# Antibody Fv variants against a Xylella fastidiosa DUF3077 protein

The target was the DUF3077 domain-containing protein of Xylella fastidiosa.

Target sequence: MSKLSVLDIDPLFAHQYISCMNISVSNLESTVEAIQGALVLMFRVASKASDNKILDKVHLMYMSSLDIVSEIEEVKQYLSSLSSVYSISDI

Starting Fv, numbered sequentially along each chain: VH: QVQLVQSGAEVKKPGASVKVSCKASGYTFTDYFMHWVRQAPGQGLEWMGYIFVQLDFTKYNEKFRGKATMTSDTSASTAYMELSSLRSDDTAVYYCARSERFRSKEIYWGQGTTVTVSS VL: DIVMTQSPSTLSASVGDRVTITCKASQDIDDWLAWYQQKPGKAPKLLISDATTLASGVPSRFSGSGSGTEFTLTISSLQPDDFATYFCQQTYSSPLTFGQGTKLEIK

Backbone model:
Amino acid sequence: MSKLSVLDIDPLFAHQYISCMNISVSNLESTVEAIQGALVLMFRVASKASDNKILDKVHLMYMSSLDIVSEIEEVKQYLSSLSSVYSISDI
Amino acid sequence: QVQLVQSGAEVKKPGASVKVSCKASGYTFTDYFMHWVRQAPGQGLEWMGYIFVQLDFTKYNEKFRGKATMTSDTSASTAYMELSSLRSDDTAVYYCARSERFRSKEIYWGQGTTVTVSS
Amino acid sequence: DIVMTQSPSTLSASVGDRVTITCKASQDIDDWLAWYQQKPGKAPKLLISDATTLASGVPSRFSGSGSGTEFTLTISSLQPDDFATYFCQQTYSSPLTFGQGTKLEIK
């Protein structure tokens, strides 16, 4: 785990930073979910049309989207840990 | 060390059904296409369809629609193919095969399962 | 369905020979063609993908060529291990279809 005390800044600014990052991560998560929905639709349609050129591309994009989801989860865990540090430390 | 291990040989009577299994190991089962291919004695290869496990999506060769049912059990990393209303001309070796893509540079095959239908 | 037609159906050759097997597609499939080798009682083994790309672990004496509708598998110097049946397969569109096979026999 990263050393959270390395954020040597005003506790109020750290709170604002964490809040902004949580909103941004939530928006990113929603965007990736929309991308995945479009990719699933493309997959189903291309499969019915037997278009293997599109299927190979959609499969690659869908697998890449799972990697993005994994990175989002790591960011969420980091922000949660950071929030705990500043909540405890501010008192 | 990708490995596909299929269930053992089956002898069936006409009208019966059979369920062939293909247990996968050495890779993330959900990320790949699992194909089924059959080969009648002394004959060439026939593609039967695929399942894409991540989306639980199946595509059948229309020749086998209604004859074959492809499923999977992600918790067991196992693909299944069930053949219904067996006839003598369903006698064949049935293979599972894994591919990342349709233009895959690498494909792994199970050892095959012999299904014999005799009256 | 895309029909794949191989020729010849049977080929007799000696160790050291250069052999060619051809595969014709009933429509343009670009380079979406694979070549397989199969020995009796064994699963098929991928030799060539994308018409020309040698699969992992396959000896360099195997080569593939062609695009569109006509494709060729070449073995430059036949070895004892190469006596088998060879299949082409198109991967352009489902249903995926194989050629009828070419049996390569020792002369």

All structures and binding effects described here were computed, and none was measured.

Round 1. VL aspartate 30 was swapped to alanine and VL tyrosine 92 to phenylalanine. Both had met target Lys53, the aspartate through a salt bridge and the tyrosine by packing. Predicted binding was reduced, and the starting Fv remained the working design. The variant could not be placed reliably, so the missing negative charge was only a plausible cause.

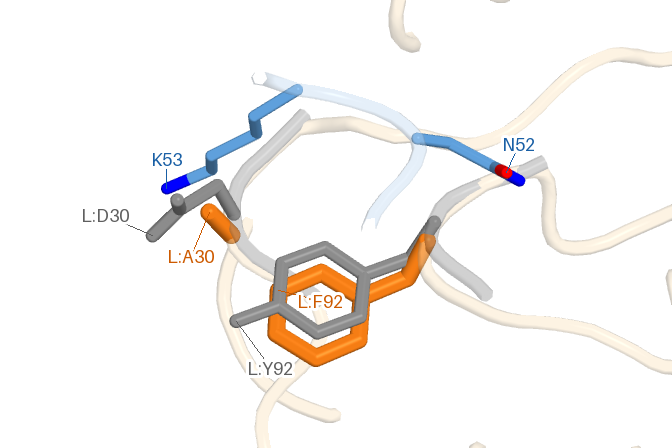
VL Asp30 to alanine and Tyr92 to phenylalanine, overlaid on the earlier pose near target Asn52 and Lys53, with old side chains gray, new ones orange and target residues blue. Here and below, any dashes link polar atoms that lie close in one sampled model; a bond that most other predictions lack is treated as absent in the text.

Round 2. The same partners of target Lys53 were changed, VL aspartate 30 to arginine and VL tyrosine 92 to asparagine. The pair was expected to reduce affinity and was dropped. No dependable pose emerged, but arginine may have repelled the lysine, and asparagine offered less surface for packing.

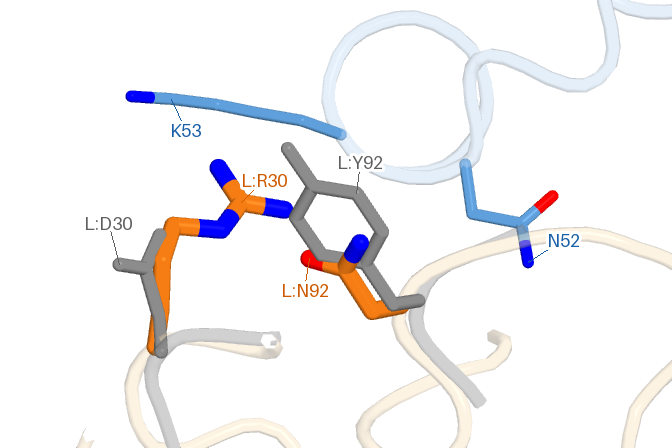
VL Asp30 to arginine and Tyr92 to asparagine, beside target Asn52 and Lys53.

Round 3. The swaps were VH glutamine 54 to aspartate and VL serine 94 to leucine. The glutamine had rested against target Tyr62, and the serine had made a backbone hydrogen bond with target Ser50. Predicted binding fell, so neither was kept. The modelled complex was too uncertain to show why.

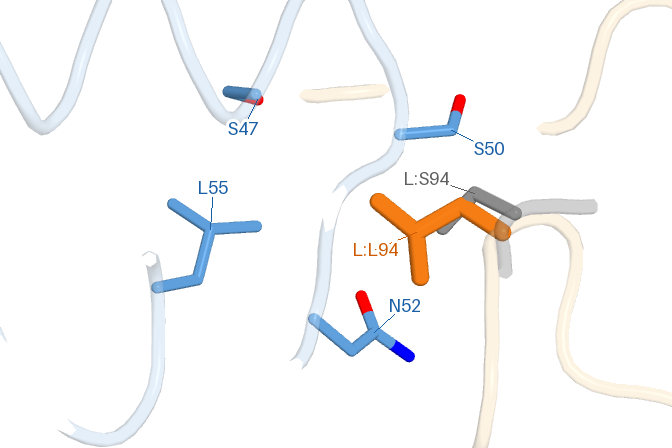
VL Ser94 to leucine, with target Ser47, Ser50, Asn52 and Leu55.

Round 4. VH phenylalanine 57, which lay against target Phe43 and Ser47, was changed to isoleucine. Predicted binding improved, and the variant became the working design. The isoleucine touched target Phe43 and Arg44. VH Leu55 gained a backbone hydrogen bond with target Arg44, and VH Lys59 bonded to the backbone of target Lys48. A smaller, branched side chain probably let the loop settle closer to this helix.

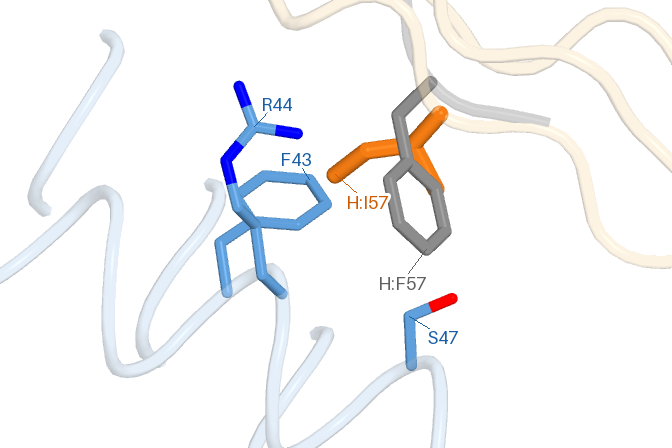
VH Phe57 to isoleucine, with target Phe43, Arg44 and Ser47.

Round 5. VH glutamine 54 went to arginine and VH phenylalanine 102 to methionine. The glutamine had touched target Tyr62, while the phenylalanine had contacted target Asn52, Leu55 and Asp56. Together the swaps were expected to enhance affinity, and both were carried forward. Arginine reached target Leu66 as well as Tyr62, methionine kept the ring's contacts, and VH Phe33 and Tyr50 now met target Leu55. The flexible methionine may have eased its neighbours' packing, though neither swap was tested alone.

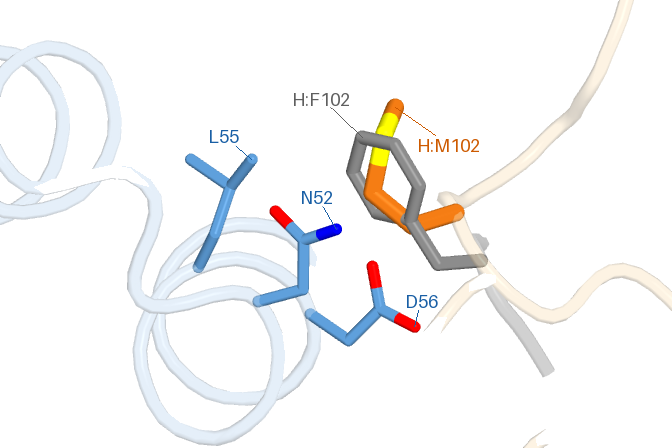
VH Phe102 to methionine, with target Asn52, Leu55 and Asp56.

Round 6. VH valine 53, which had no consistent target contact, was swapped to proline, and VH arginine 101, which leaned on target Asp56, to glutamine. Predicted binding was improved, and both entered the working design. Glutamine packed against target Asp56 and His59, hydrogen bonding to the aspartate's backbone and to the histidine. Those bonds were a likely contribution, although proline, also without a lasting contact, might have stiffened its loop.

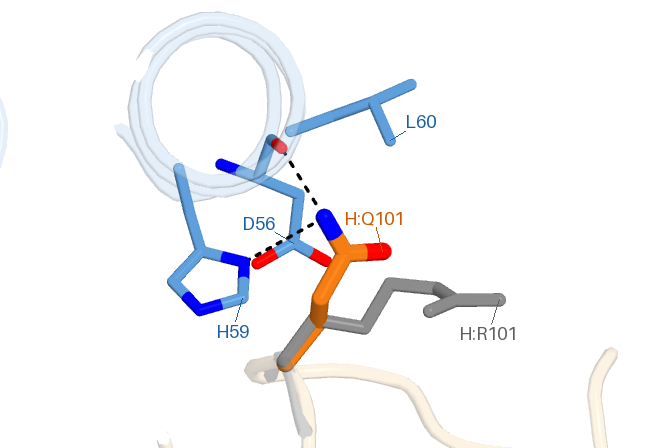
VH Arg101 to glutamine, with target Asp56, His59 and Leu60.

Round 7. VH aspartate 31 was changed to proline and VH phenylalanine 52 to leucine. The aspartate had contacted target His59 and Met63, and the phenylalanine target Phe43 and His59. With predicted binding reduced, the pair was set aside. Proline preserved the aspartate's contacts, but neither the leucine nor VH Gln101 packed against target His59. Poorer coverage of that histidine may have outweighed new contacts with target Tyr62 and Met63.

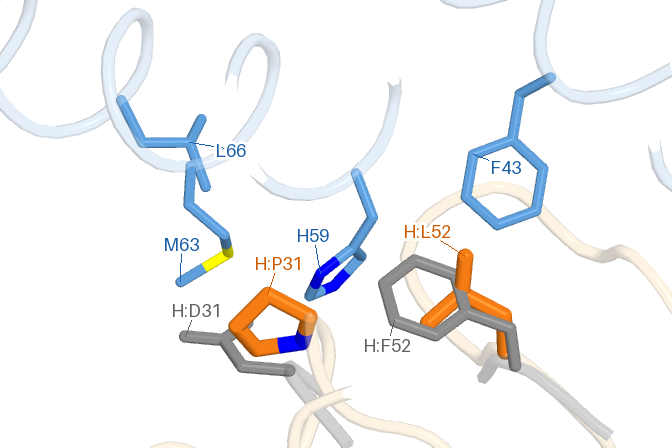
VH Asp31 to proline and Phe52 to leucine, with target Phe43, His59, Met63 and Leu66.

Round 8. VH arginine 54, lying across target Tyr62 and Leu66, went to asparagine, and VL serine 94, bonded to target Ser50, went to histidine. These swaps were expected to reduce affinity greatly and were discarded. Asparagine hydrogen bonded to target Tyr62 but fell short of Leu66, and histidine bonded to target Asn52. Meanwhile VH Asp31 and Tyr50 lost hydrogen bonds and VH Phe33 left target Leu55, suggesting a wider shift of the interface.

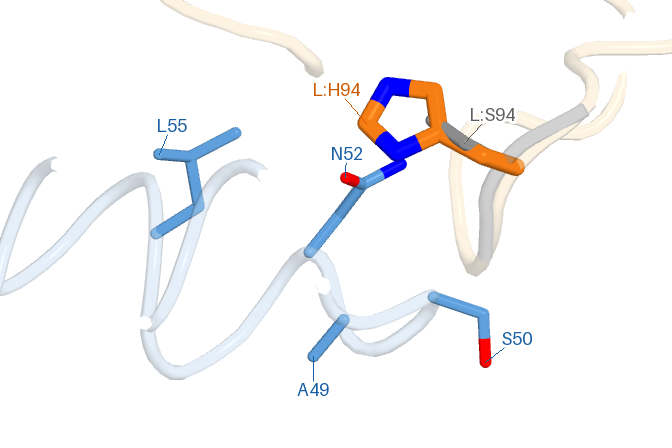
VL Ser94 to histidine, with target Ala49, Ser50, Asn52 and Leu55.

Round 9. The swaps were VH methionine 102 to glutamate and VL tyrosine 92 to leucine. The methionine had touched target Asn52 and Leu55, with a backbone bond to Asp56, and the tyrosine had flanked target Lys53. Predicted binding declined, and the working design stood. Those contacts survived and leucine added a backbone bond to target Asn52, but VL Ser94 lost its bond to target Ser50. A negative charge near target Leu55 and Asp56 was plausibly unfavorable.

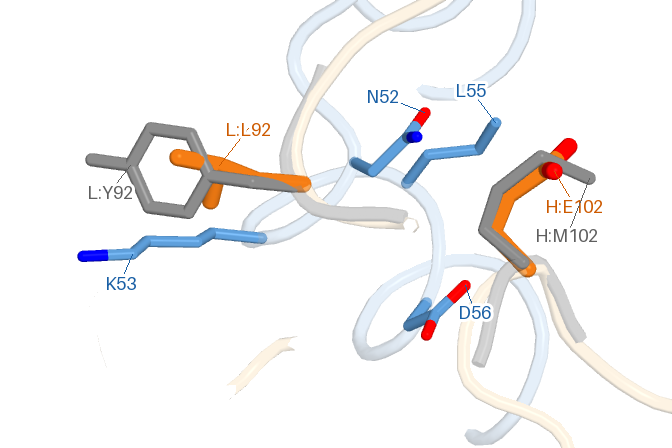
VH Met102 to glutamate and VL Tyr92 to leucine, with target Asn52, Lys53, Leu55 and Asp56.

Round 10. VH arginine 54, in contact with target Tyr62 and Leu66, was returned to glutamine, and VL threonine 91, bonded to target Asn52, went to leucine. Predicted binding was essentially unchanged, and neither was adopted. Glutamine packed against and hydrogen bonded to target Tyr62, perhaps offsetting the lost Leu66 contact. Leucine retained the threonine's bond, which ran through the backbone.

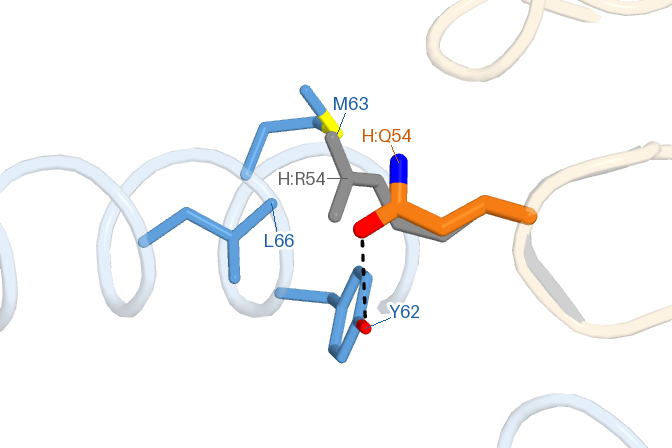
VH Arg54 to glutamine, with target Tyr62, Met63 and Leu66.

Round 11. VH phenylalanine 33, nestled among target Phe43, Leu55 and His59, was changed to glutamine. This was expected to reduce affinity and was not kept. Glutamine held only the histidine, and several hydrogen bonds elsewhere rearranged. A polar amide apparently could not replace the ring on this largely hydrophobic patch.

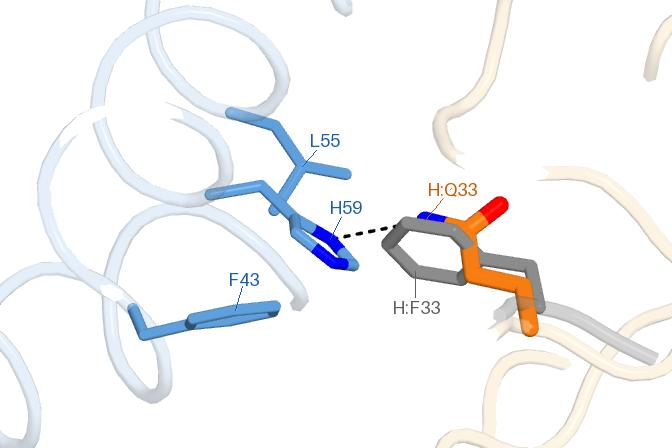
VH Phe33 to glutamine, with target Phe43, Leu55 and His59.

Round 12. VH isoleucine 57, against target Phe43 and Arg44, was swapped to valine. Predicted binding stayed about the same, so isoleucine remained. Valine made the same contacts, suggesting that either compact, branched side chain sufficed.

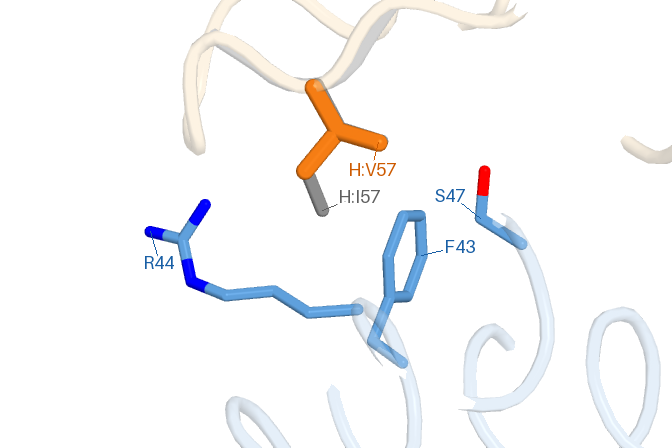
VH Ile57 to valine, with target Phe43, Arg44 and Ser47.

Round 13. VL serine 94, with its backbone bond to target Ser50, was changed to lysine. Predicted binding was reduced, and serine stayed. Lysine added hydrogen bonds to target Ala46, Ala49 and Asn52, but VH Lys59 lost its bonds to target Ser47 and Ser50, and VH Asp31 its bond to target His59. The long cation probably competed with VH Lys59 for the same stretch of target.

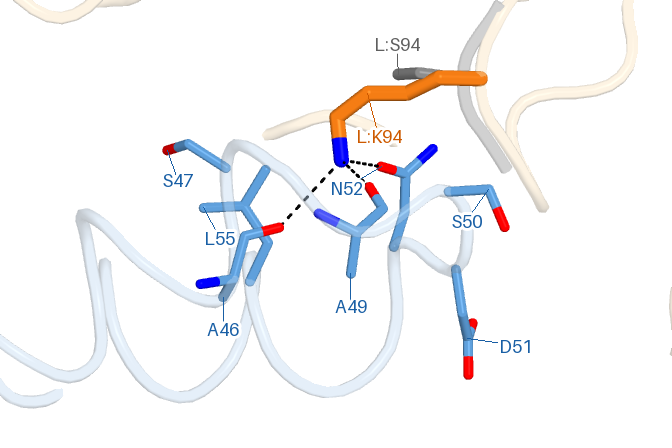
VL Ser94 to lysine, with target Ala46, Ser47, Ala49, Ser50 and Asn52.

Round 14. VH tyrosine 50 went to histidine and VH threonine 58 to tyrosine. The original tyrosine had hydrogen bonded to target Ser47, which the threonine only grazed. Little change in affinity was expected, and the working design was retained. Neither new residue kept a steady target contact, so that hydrogen bond seemed dispensable.

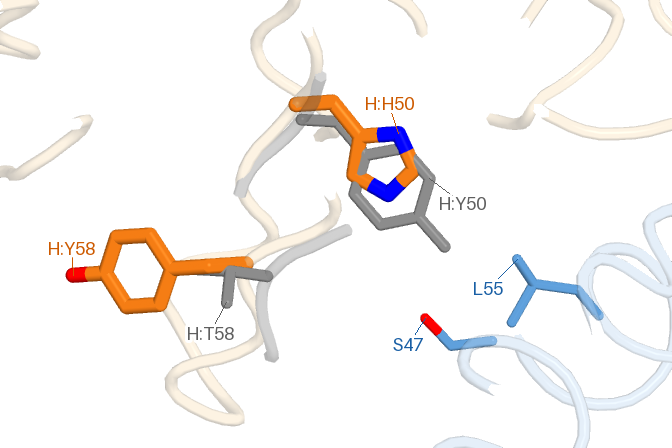
VH Tyr50 to histidine and Thr58 to tyrosine, with target Ser47 and Leu55.

Round 15. VL serine 94, the backbone partner of target Ser50, was swapped to arginine. Predicted binding dropped sharply, and the swap was rejected. Arginine bonded to the backbone of target Ser47, Lys48 and Ala49, while VH Lys59 lost its bonds to the first two and VH Tyr50 its bond to target Ser47. As with lysine, the new contacts appeared to displace existing ones.

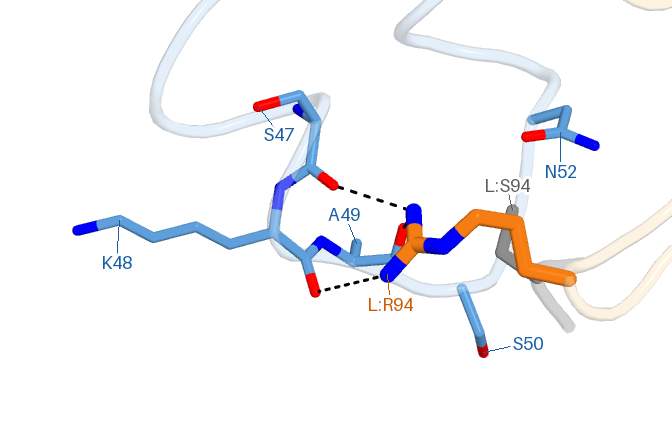
VL Ser94 to arginine, with target Ser47, Lys48, Ala49, Ser50 and Asn52.

Round 16. VH phenylalanine 52, against target Phe43 and His59, was changed to leucine, and VH lysine 59, bonded to target Ser47, Lys48 and Ser50, to tryptophan. A large reduction in affinity was predicted, and neither was kept. Leucine retained both contacts, but tryptophan held only target Ser47, and VH Gln101 again stopped packing against target His59. Losing the lysine's bonds may explain why this pair fared especially poorly.

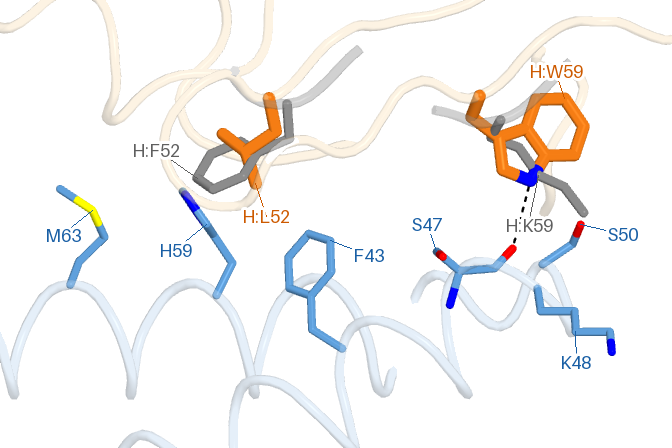
VH Phe52 to leucine and Lys59 to tryptophan, with target Phe43, Ser47, Lys48, Ser50 and His59.

The best design overall was the working design from round 6, carrying VH Pro53, Arg54, Ile57, Gln101 and Met102 with VL unaltered. Its predicted binding was greatly improved over the start, and its interface was modelled with moderate confidence.

Final Fv: VH: QVQLVQSGAEVKKPGASVKVSCKASGYTFTDYFMHWVRQAPGQGLEWMGYIFPRLDITKYNEKFRGKATMTSDTSASTAYMELSSLRSDDTAVYYCARSEQMRSKEIYWGQGTTVTVSS VL: DIVMTQSPSTLSASVGDRVTITCKASQDIDDWLAWYQQKPGKAPKLLISDATTLASGVPSRFSGSGSGTEFTLTISSLQPDDFATYFCQQTYSSPLTFGQGTKLEIK

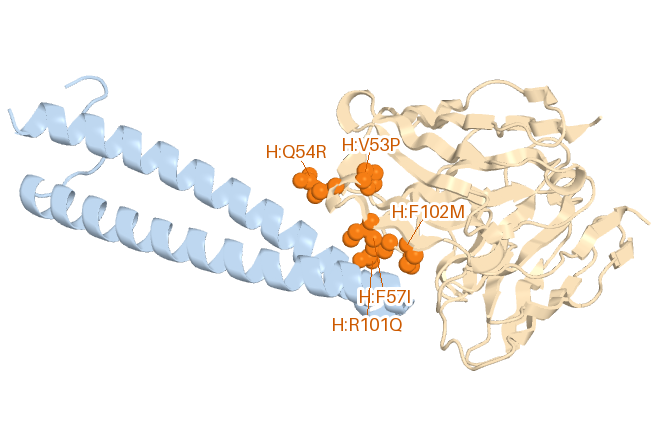
The final complex, with the target pale blue, the binder pale orange and side chains that differ from the start as orange spheres.

The predictions favored aromatic rings at VH 33 and probably VH 52, covering target Phe43 and His59, with isoleucine or valine at VH 57. Paired swaps also supported glutamine at VH 101 for bonding to target Asp56 and His59, methionine at VH 102 against target Leu55, and arginine or glutamine at VH 54 beside target Tyr62. Similarly indirect evidence favored keeping VH Lys59 near target Ser47 and Ser50, and VL Asp30 and Tyr92 around target Lys53. The clearest thing to avoid was a large side chain at VL 94: every variant carrying one had reduced predicted binding, even when it formed new hydrogen bonds.